# A helical minibinder against phosphopantetheine adenylyltransferase

A tyrosine projects from a helix of phosphopantetheine adenylyltransferase, an enzyme of coenzyme A biosynthesis. The second and third helices of an 81-residue minibinder gather around its ring and extend over neighbouring nonpolar surface and polar loops. None of the binders described here has been made or assayed, and all structures and binding outcomes are computed.

Target sequence: MRRVVCPGSFDPVTNGHIDIIGRAARQNDEVIAAVLTNVSKRGLFTVDEKLEMLEESTKDFDNVRTAKFDGLLVDFCRENNVSAIVRSLRSVSDFDYELQIAQMNYQLSGVETLFMTANPQYSFLSSSLVREIAQYGGDVSSLVTPYVEERLRIKYRDRR

Starting binder: MKELIKEVKELIKETNKIIAKFPDDKLFKKFKEFNDFQEKLVKELEEAGIEEDDYDEEVLDRIISALKEQLRVAREKEANS

In silico complex, binder last:
């Protein structure tokens, strides 16, 4: 059984995230799409909202499940028999510190990091860009799923 | 972002105090190299102005996770020495 984790804040999940998760799902027996939590960080969506959107966005992949955790990623990997962390790479400068983190994680726990090149179509795409566009009433229909688009519309209507 | 940067600095400071007691430990030399790199990263983020980019925050979360594990390992070595 080869199980990998795709960690992220997913605030919200974007089509870029879904692309990476789906590609990982085609190469592995199971993928866990895991919402990272950090007690110092405040997001637009609650953890439960993120999980709902993430589950809806990945339901068509037979071997993807969602999870959350509020501890260390290496502990999560150990507890769930995860062999590798999947990370997307968009630039050479990102690789320098991703390499540092990957090497330290391996040294500390033996968990591997698998790097996947970002689809150029989504290389510009981040959750923060989506939130910014949506905040100002812009069109995000090509950047997120219809479900996520509606959740964004509701969220910003309710915060007005 | 400021809170994440502050946590990184505090974890590095606490860990470096312990690992300095074991200057010939090969693992702790790797911790020091990692920690020096992260201090440079944090300084660059502060100088560029702090931006709430999901990627930068996710990177800081993963750094914090690694630093917490470093500290756990360092404290275990100190307690057993």
């Amino acid at each position: 059984m080869r199980r990998v984790v795709c960690p992220g804040s997913f605030d919200p999940v974007t089509n870029g995230h879904i692309d990476i998760i789906g590609r990982a799902a085609r190469q592995n027996d199971e993928v866990i799409a895991a919402v990272l939590t950090n007690v110092s960080k405040r997001g637009l969506f609650t953890v439960d909202e993120k999980l709902e959107m993430l589950e809806e966005s990945t339901k068509d992949f037979d071997n993807v499940r969602t999870a959350k955790f509020d501890g260390l990623l290496v502990d999560f990997c150990r507890e769930n028999n995860v062999s590798a962390i999947v990370r997307s790479l968009r630039s050479v400068s990102d690789f320098d510190y991703e390499l540092q983190i990957a090497q330290m994680n391996y040294q500390l726990s033996g968990v591997e990091t698998l790097f996947m090149t970002a689809n150029p179509q989504y290389s510009f795409l981040s959750s923060s860009l989506v939130r910014e566009i949506a905040q100002y009433g812009g069109d995000v229909s090509s950047l997120v799923t219809p479900y996520v688009e509606e959740r964004l519309r509701i969220k910003y209507r309710d915060r007005r | 972002m400021k809170e994440l940067i502050k946590e990184v600095k505090e974890l590095i400071k606490e860990t470096n105090k312990i690992i300095a007691k074991f200057p010939d430990d090969k693992l702790f030399k790797k911790f020091k190299e990692f920690n020096d790199f992260q201090e440079k990263l944090v300084k660059e983020l502060e100088e560029a102005g702090i931006e709430e980019d999901d990627y930068d925050e996710e990177v800081l979360d993963r750094i914090i996770s690694a630093l917490k594990e470093q500290l756990r390992v360092a404290r275990e070595k100190e307690a057993n020495s």

The tyrosine is target Tyr97. Each trial alters the current lead, the best design so far, beginning with the starting binder.

## Trial 1: Phe37Met and Glu69Tyr

Binder Phe37 rests against target Asp96, Tyr97 and Gln100, while binder Glu69 touches target Leu72 and Leu108 near the like-charged Asp75. The double variant is expected to bind on par with the current lead and is not kept.

Methionine retains only target Gln100, whereas tyrosine adds target Val74 and hydrogen bonds to Arg78 and the Leu108 backbone. A loss and a gain may cancel.

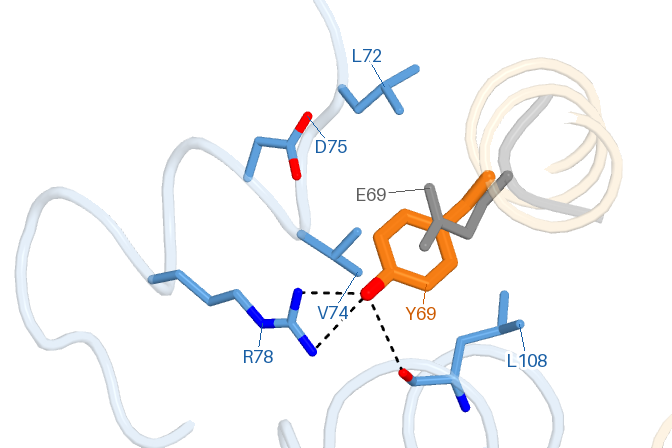
Binder Glu69Tyr is shown with the old side chain gray, the new one orange, and target Leu72, Val74, Asp75, Arg78 and Leu108 blue. Each close-up shows one of several predicted models, with close polar atoms joined by dashes; the text follows the consensus of the predictions, so the two can differ.

## Trial 2: Arg62Phe

Binder Arg62 forms a salt bridge with target Glu98 and lies against Ile101 and the like-charged Arg87. The variant is predicted to bind less tightly than the current lead and is set aside.

The ring reaches target Pro7, Leu36 and Leu73, but the salt bridge disappears and the binder shifts. Accommodating a rigid ring here probably disturbs the fit elsewhere.

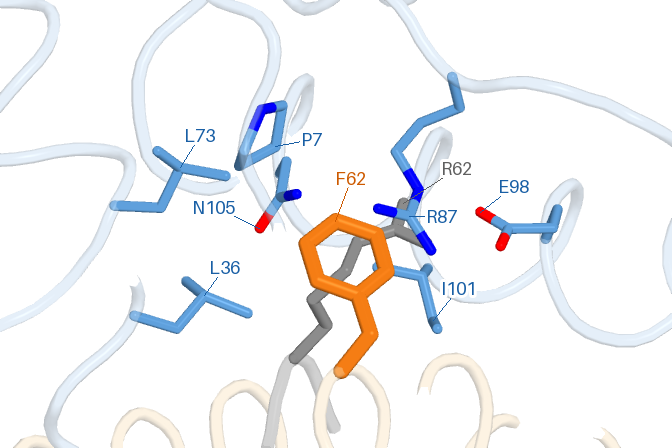
Binder Arg62Phe is shown among target Pro7, Leu36, Leu73, Arg87, Glu98 and Ile101.

## Trial 3: Arg62Pro

Proline replaces the same binder arginine, beside target Arg87, Glu98 and Ile101. Relative to the current lead, which stays in place, predicted binding is about the same.

Proline touches only target Ile101, so the salt bridge appears dispensable. Relief of the repulsion from target Arg87 may offset its loss.

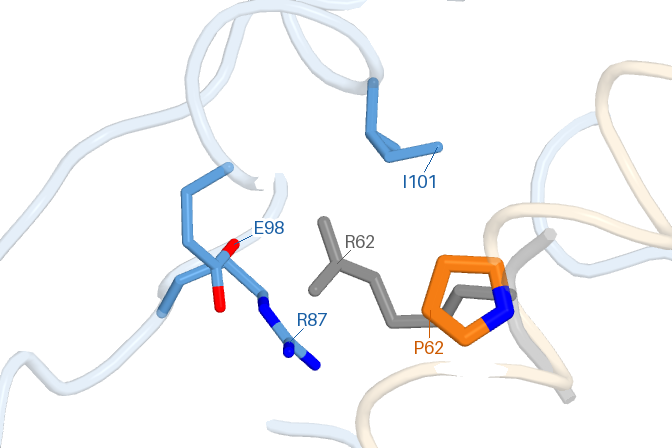
Binder Arg62Pro is shown with target Arg87, Glu98 and Ile101.

## Trial 4: Asp61Ala

Binder Asp61, in the third helix, hydrogen bonds to Asn38 in a target loop. The alanine variant is modelled to engage the target more strongly and becomes the current lead.

Alanine nestles against target Asn38 and hydrogen bonds to it through the backbone. It plausibly helps by favoring the helix and avoiding the cost of stripping water from a carboxylate.

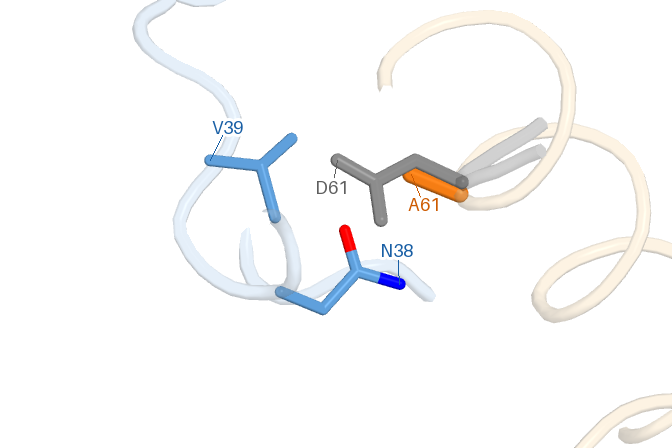
Binder Asp61Ala is shown beside target Asn38 and Val39.

## Trial 5: Phe31Leu

Binder Phe31, in the second helix, spans target Met104 and Leu108. Set against the current lead, the leucine variant is inferior in computed binding and is dropped.

Leucine keeps target Met104 but misses Leu108, suggesting that this nonpolar patch needs the reach of the ring.

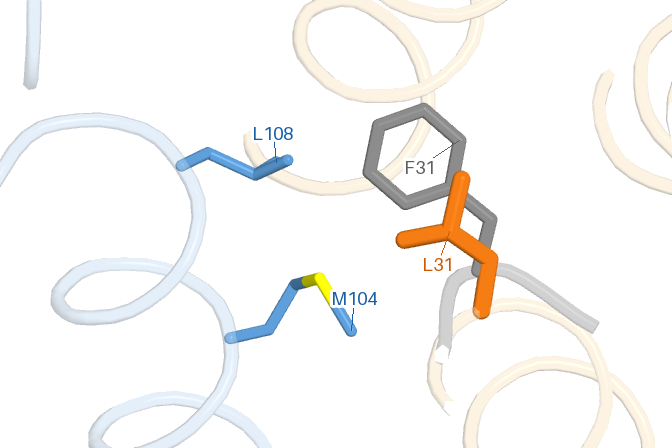
Binder Phe31Leu is shown with target Met104 and Leu108.

## Trial 6: Val59Asp and Arg62Pro

Binder Val59 grazes target Tyr97, Glu98 and Ile101, and binder Arg62 pairs with that same glutamate. This variant is expected to show far weaker binding than the current lead and is discarded.

Aspartate forms a salt bridge with target Arg90, proline keeps only Ile101, and the binder shifts. Since proline alone is tolerated in the starting design, suspicion falls on a charge placed near nonpolar surface and target Glu98, or on the combination.

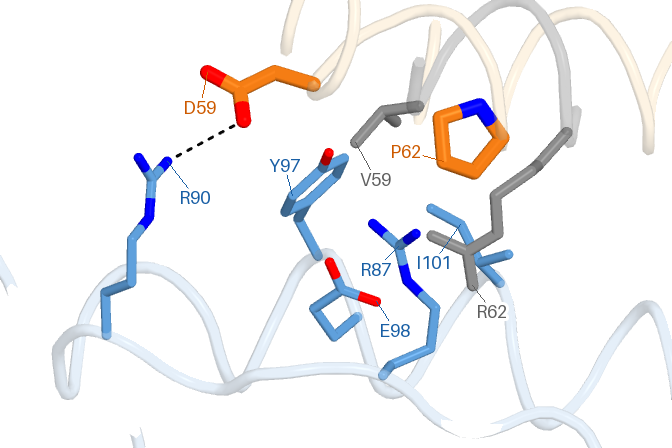
Binder Val59Asp and Arg62Pro are shown with target Arg87, Arg90, Tyr97, Glu98 and Ile101.

## Trial 7: Ser65His

Binder Ser65 touches target Leu72 and hydrogen bonds to the Leu73 backbone. The histidine variant is predicted to bind less tightly, so the current lead stands.

Histidine still meets target Leu72 but loses the hydrogen bond. A small hydroxyl probably approaches the main chain more easily than an imidazole can.

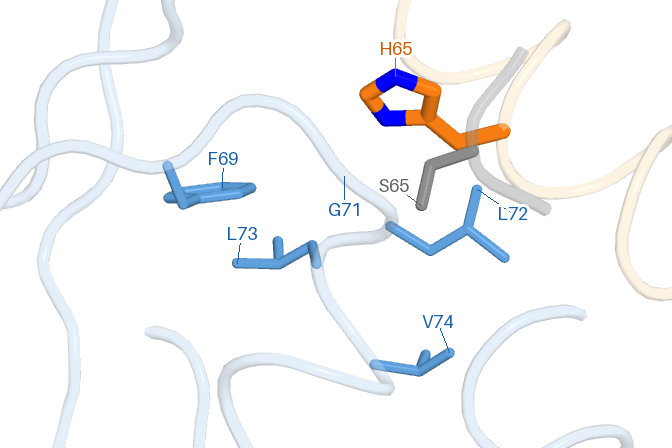
Binder Ser65His is shown beside target Gly71, Leu72, Leu73 and Val74.

## Trial 8: Phe31Val

Valine replaces the binder ring that covers target Met104 and Leu108. Relative to the current lead, the variant is computed to bind worse and is not retained.

Only the contact with target Met104 survives. Valine is probably too short to span the patch, and it is also a poor helix former.

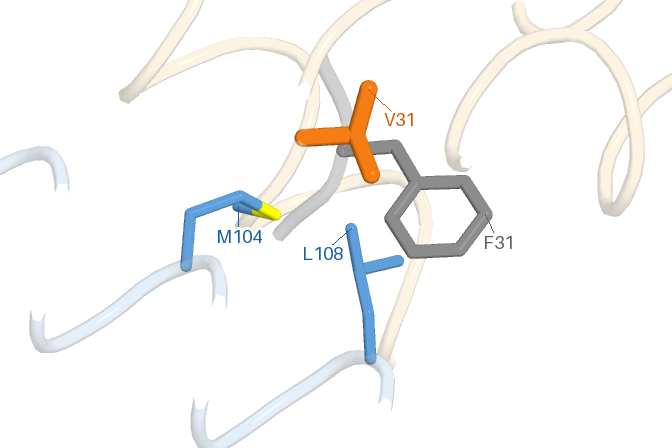
Binder Phe31Val is shown with target Met104 and Leu108.

## Trial 9: Asp54Ser and Glu57Arg

Binder Asp54 pairs with target Arg131 and hydrogen bonds to the Ser128 backbone, while binder Glu57 hydrogen bonds to target Ser40. The variant is modelled to engage the target less strongly than the current lead and is dropped.

Both new side chains merely brush the target. Removing acids near target Arg131 and the loop's hydrogen-bond donors is the likely cost, though the two changes cannot be weighed separately.

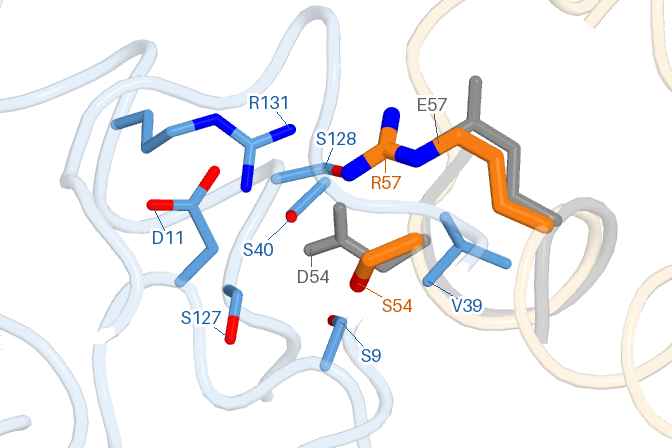
Binder Asp54Ser and Glu57Arg are shown with target Val39, Ser40, Ser127, Ser128 and Arg131.

## Trial 10: Glu69Trp and Arg72Ser

Binder Glu69 lies against target Val74 and Leu108, and binder Arg72 forms a salt bridge with target Asp75. Set against the current lead, the variant is far inferior in predicted binding and is discarded.

Tryptophan adds target Leu72, serine makes no lasting contact, and binder Ala61 parts from target Asn38. The bulky indole, the missing arginine or both may be responsible.

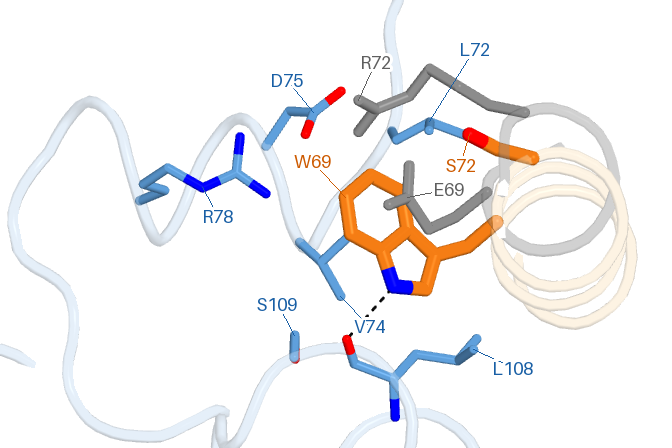
Binder Glu69Trp and Arg72Ser are shown with target Leu72, Val74, Asp75, Arg78 and Leu108.

## Trial 11: Glu69Asp and Gln70Arg

Binder Glu69 sits on target Val74 and Leu108 near Asp75, while binder Gln70 skims target Met104. This variant is expected to show far weaker binding than the current lead and is not kept.

Its placement on the target is too uncertain for contacts to explain the result.

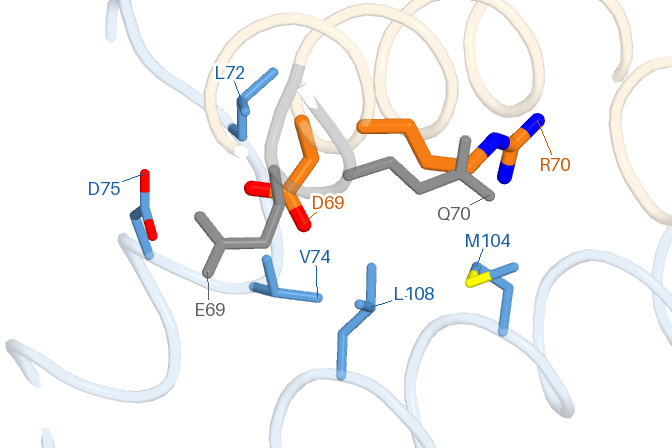
Binder Glu69Asp and Gln70Arg are shown with target Leu72, Val74, Asp75, Met104 and Leu108.

## Trial 12: Asp56Phe

Binder Asp56, early in the third helix, has no persistent partner on the target. The phenylalanine variant is predicted to bind far more tightly and becomes the current lead, carrying Asp61Ala with it.

The new ring settles against target Tyr97, probably burying more of that aromatic surface while removing an unpaired charge. The gain comes despite loss of the salt bridge between binder Arg72 and target Asp75.

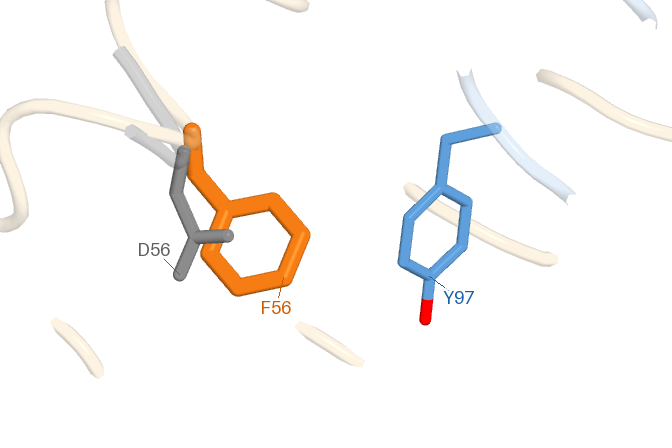
Binder Asp56Phe is shown beside target Tyr97.

## Trial 13: Ile63Leu

Binder Ile63 leans on target Ile101. Relative to the current lead, the leucine variant is computed to bind worse and is set aside.

Leucine keeps that contact, but binder Phe37 loses target Tyr97 and binder Arg62 loses target Ile101. The different branching may unsettle neighbouring side chains.

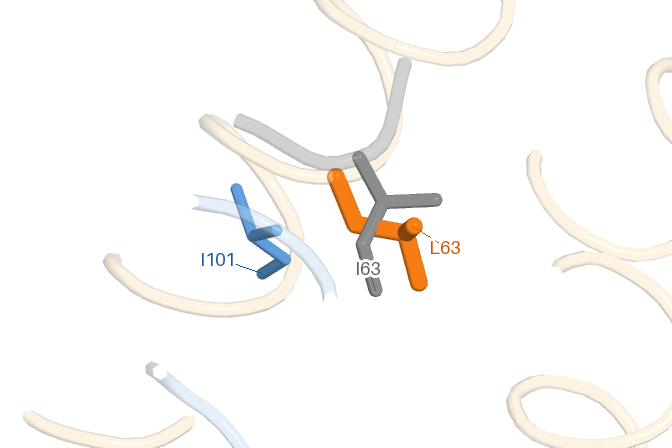
Binder Ile63Leu is shown beside target Ile101.

## Trial 14: Ile63Thr and Glu69Gly

Binder Ile63 meets target Ile101, and binder Glu69 meets target Val74 and Leu108. The double variant is modelled to engage the target more strongly, and both changes enter the current lead.

The smaller residues scarcely reach the target, yet binder Phe34, Val59 and Ala61 gain packing against target Ile101, Tyr97 and Asn38, respectively. Less bulk may let the helices seat more closely, but neither change can be credited alone.

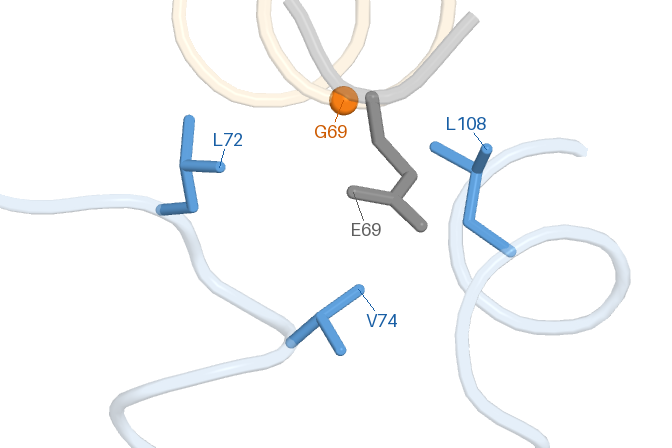
Binder Glu69Gly is shown with target Leu72, Val74 and Leu108.

## Trial 15: Phe31Ile

Binder Phe31 still bridges target Met104 and Leu108. Set against the current lead, the isoleucine variant is inferior in predicted binding and is dropped.

Like leucine and valine, isoleucine holds target Met104 alone, and binder Phe34 also loses target Ile101. Insufficient reach is again the likely cause.

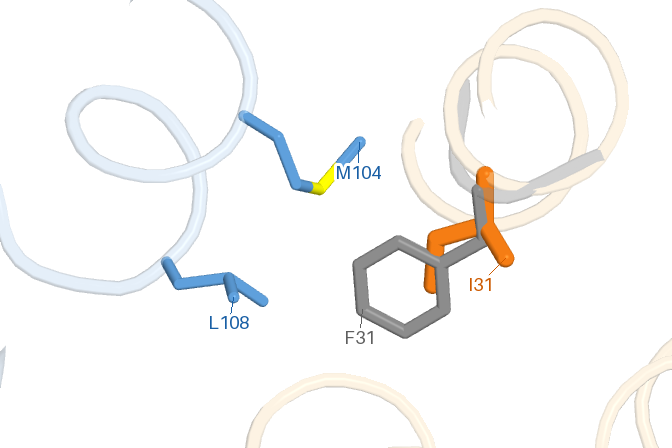
Binder Phe31Ile is shown with target Met104 and Leu108.

## The final design

The best design overall is that of trial 14, carrying Asp56Phe, Asp61Ala, Ile63Thr and Glu69Gly. It is predicted to bind far better than the start, with a confidently modelled interface.

Final binder: MKELIKEVKELIKETNKIIAKFPDDKLFKKFKEFNDFQEKLVKELEEAGIEEDDYFEEVLARTISALKGQLRVAREKEANS

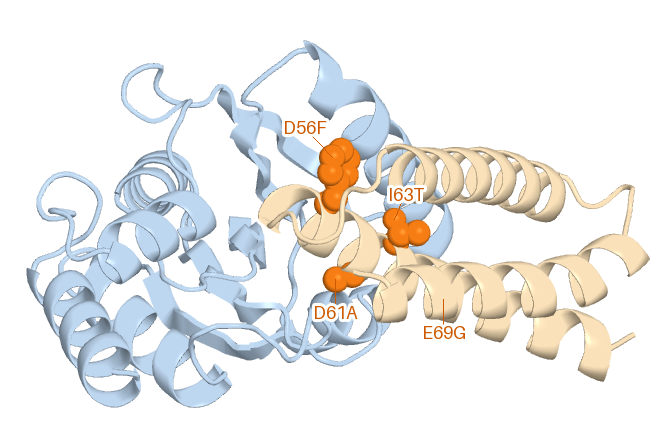
The final complex is shown with the target pale blue, the binder pale orange and the side chains that differ from the start as orange spheres.

## What the target wants from a binder

The predictions favor aromatic cover for the target helix that bears Tyr97. Binder Phe56 joins Phe37, Leu41 and Val59 around the tyrosine, binder Phe34 covers target Gln100, Ile101 and Met104, and binder Phe31 spans target Met104 and Leu108.

Around that core, they favor well-placed polar groups: an acid at binder position 54 facing target Arg131, and a small hydroxyl at binder position 65 for the target Leu73 backbone. Binder Glu58 holds target Ser9 and Arg87, although no trial varies it. Alanine suits binder position 61, and threonine at 63 with glycine at 69 is favored as a pair.

On the binder, the predictions argue against smaller aliphatic residues at 31, phenylalanine at 62, leucine at 63 and histidine at 65. The largest predicted losses come from paired changes: Val59Asp with Arg62Pro, Glu69Trp with Arg72Ser, and Glu69Asp with Gln70Arg. Added bulk is favored where it covers target Tyr97, and is best avoided where it displaces the binder or costs a backbone hydrogen bond.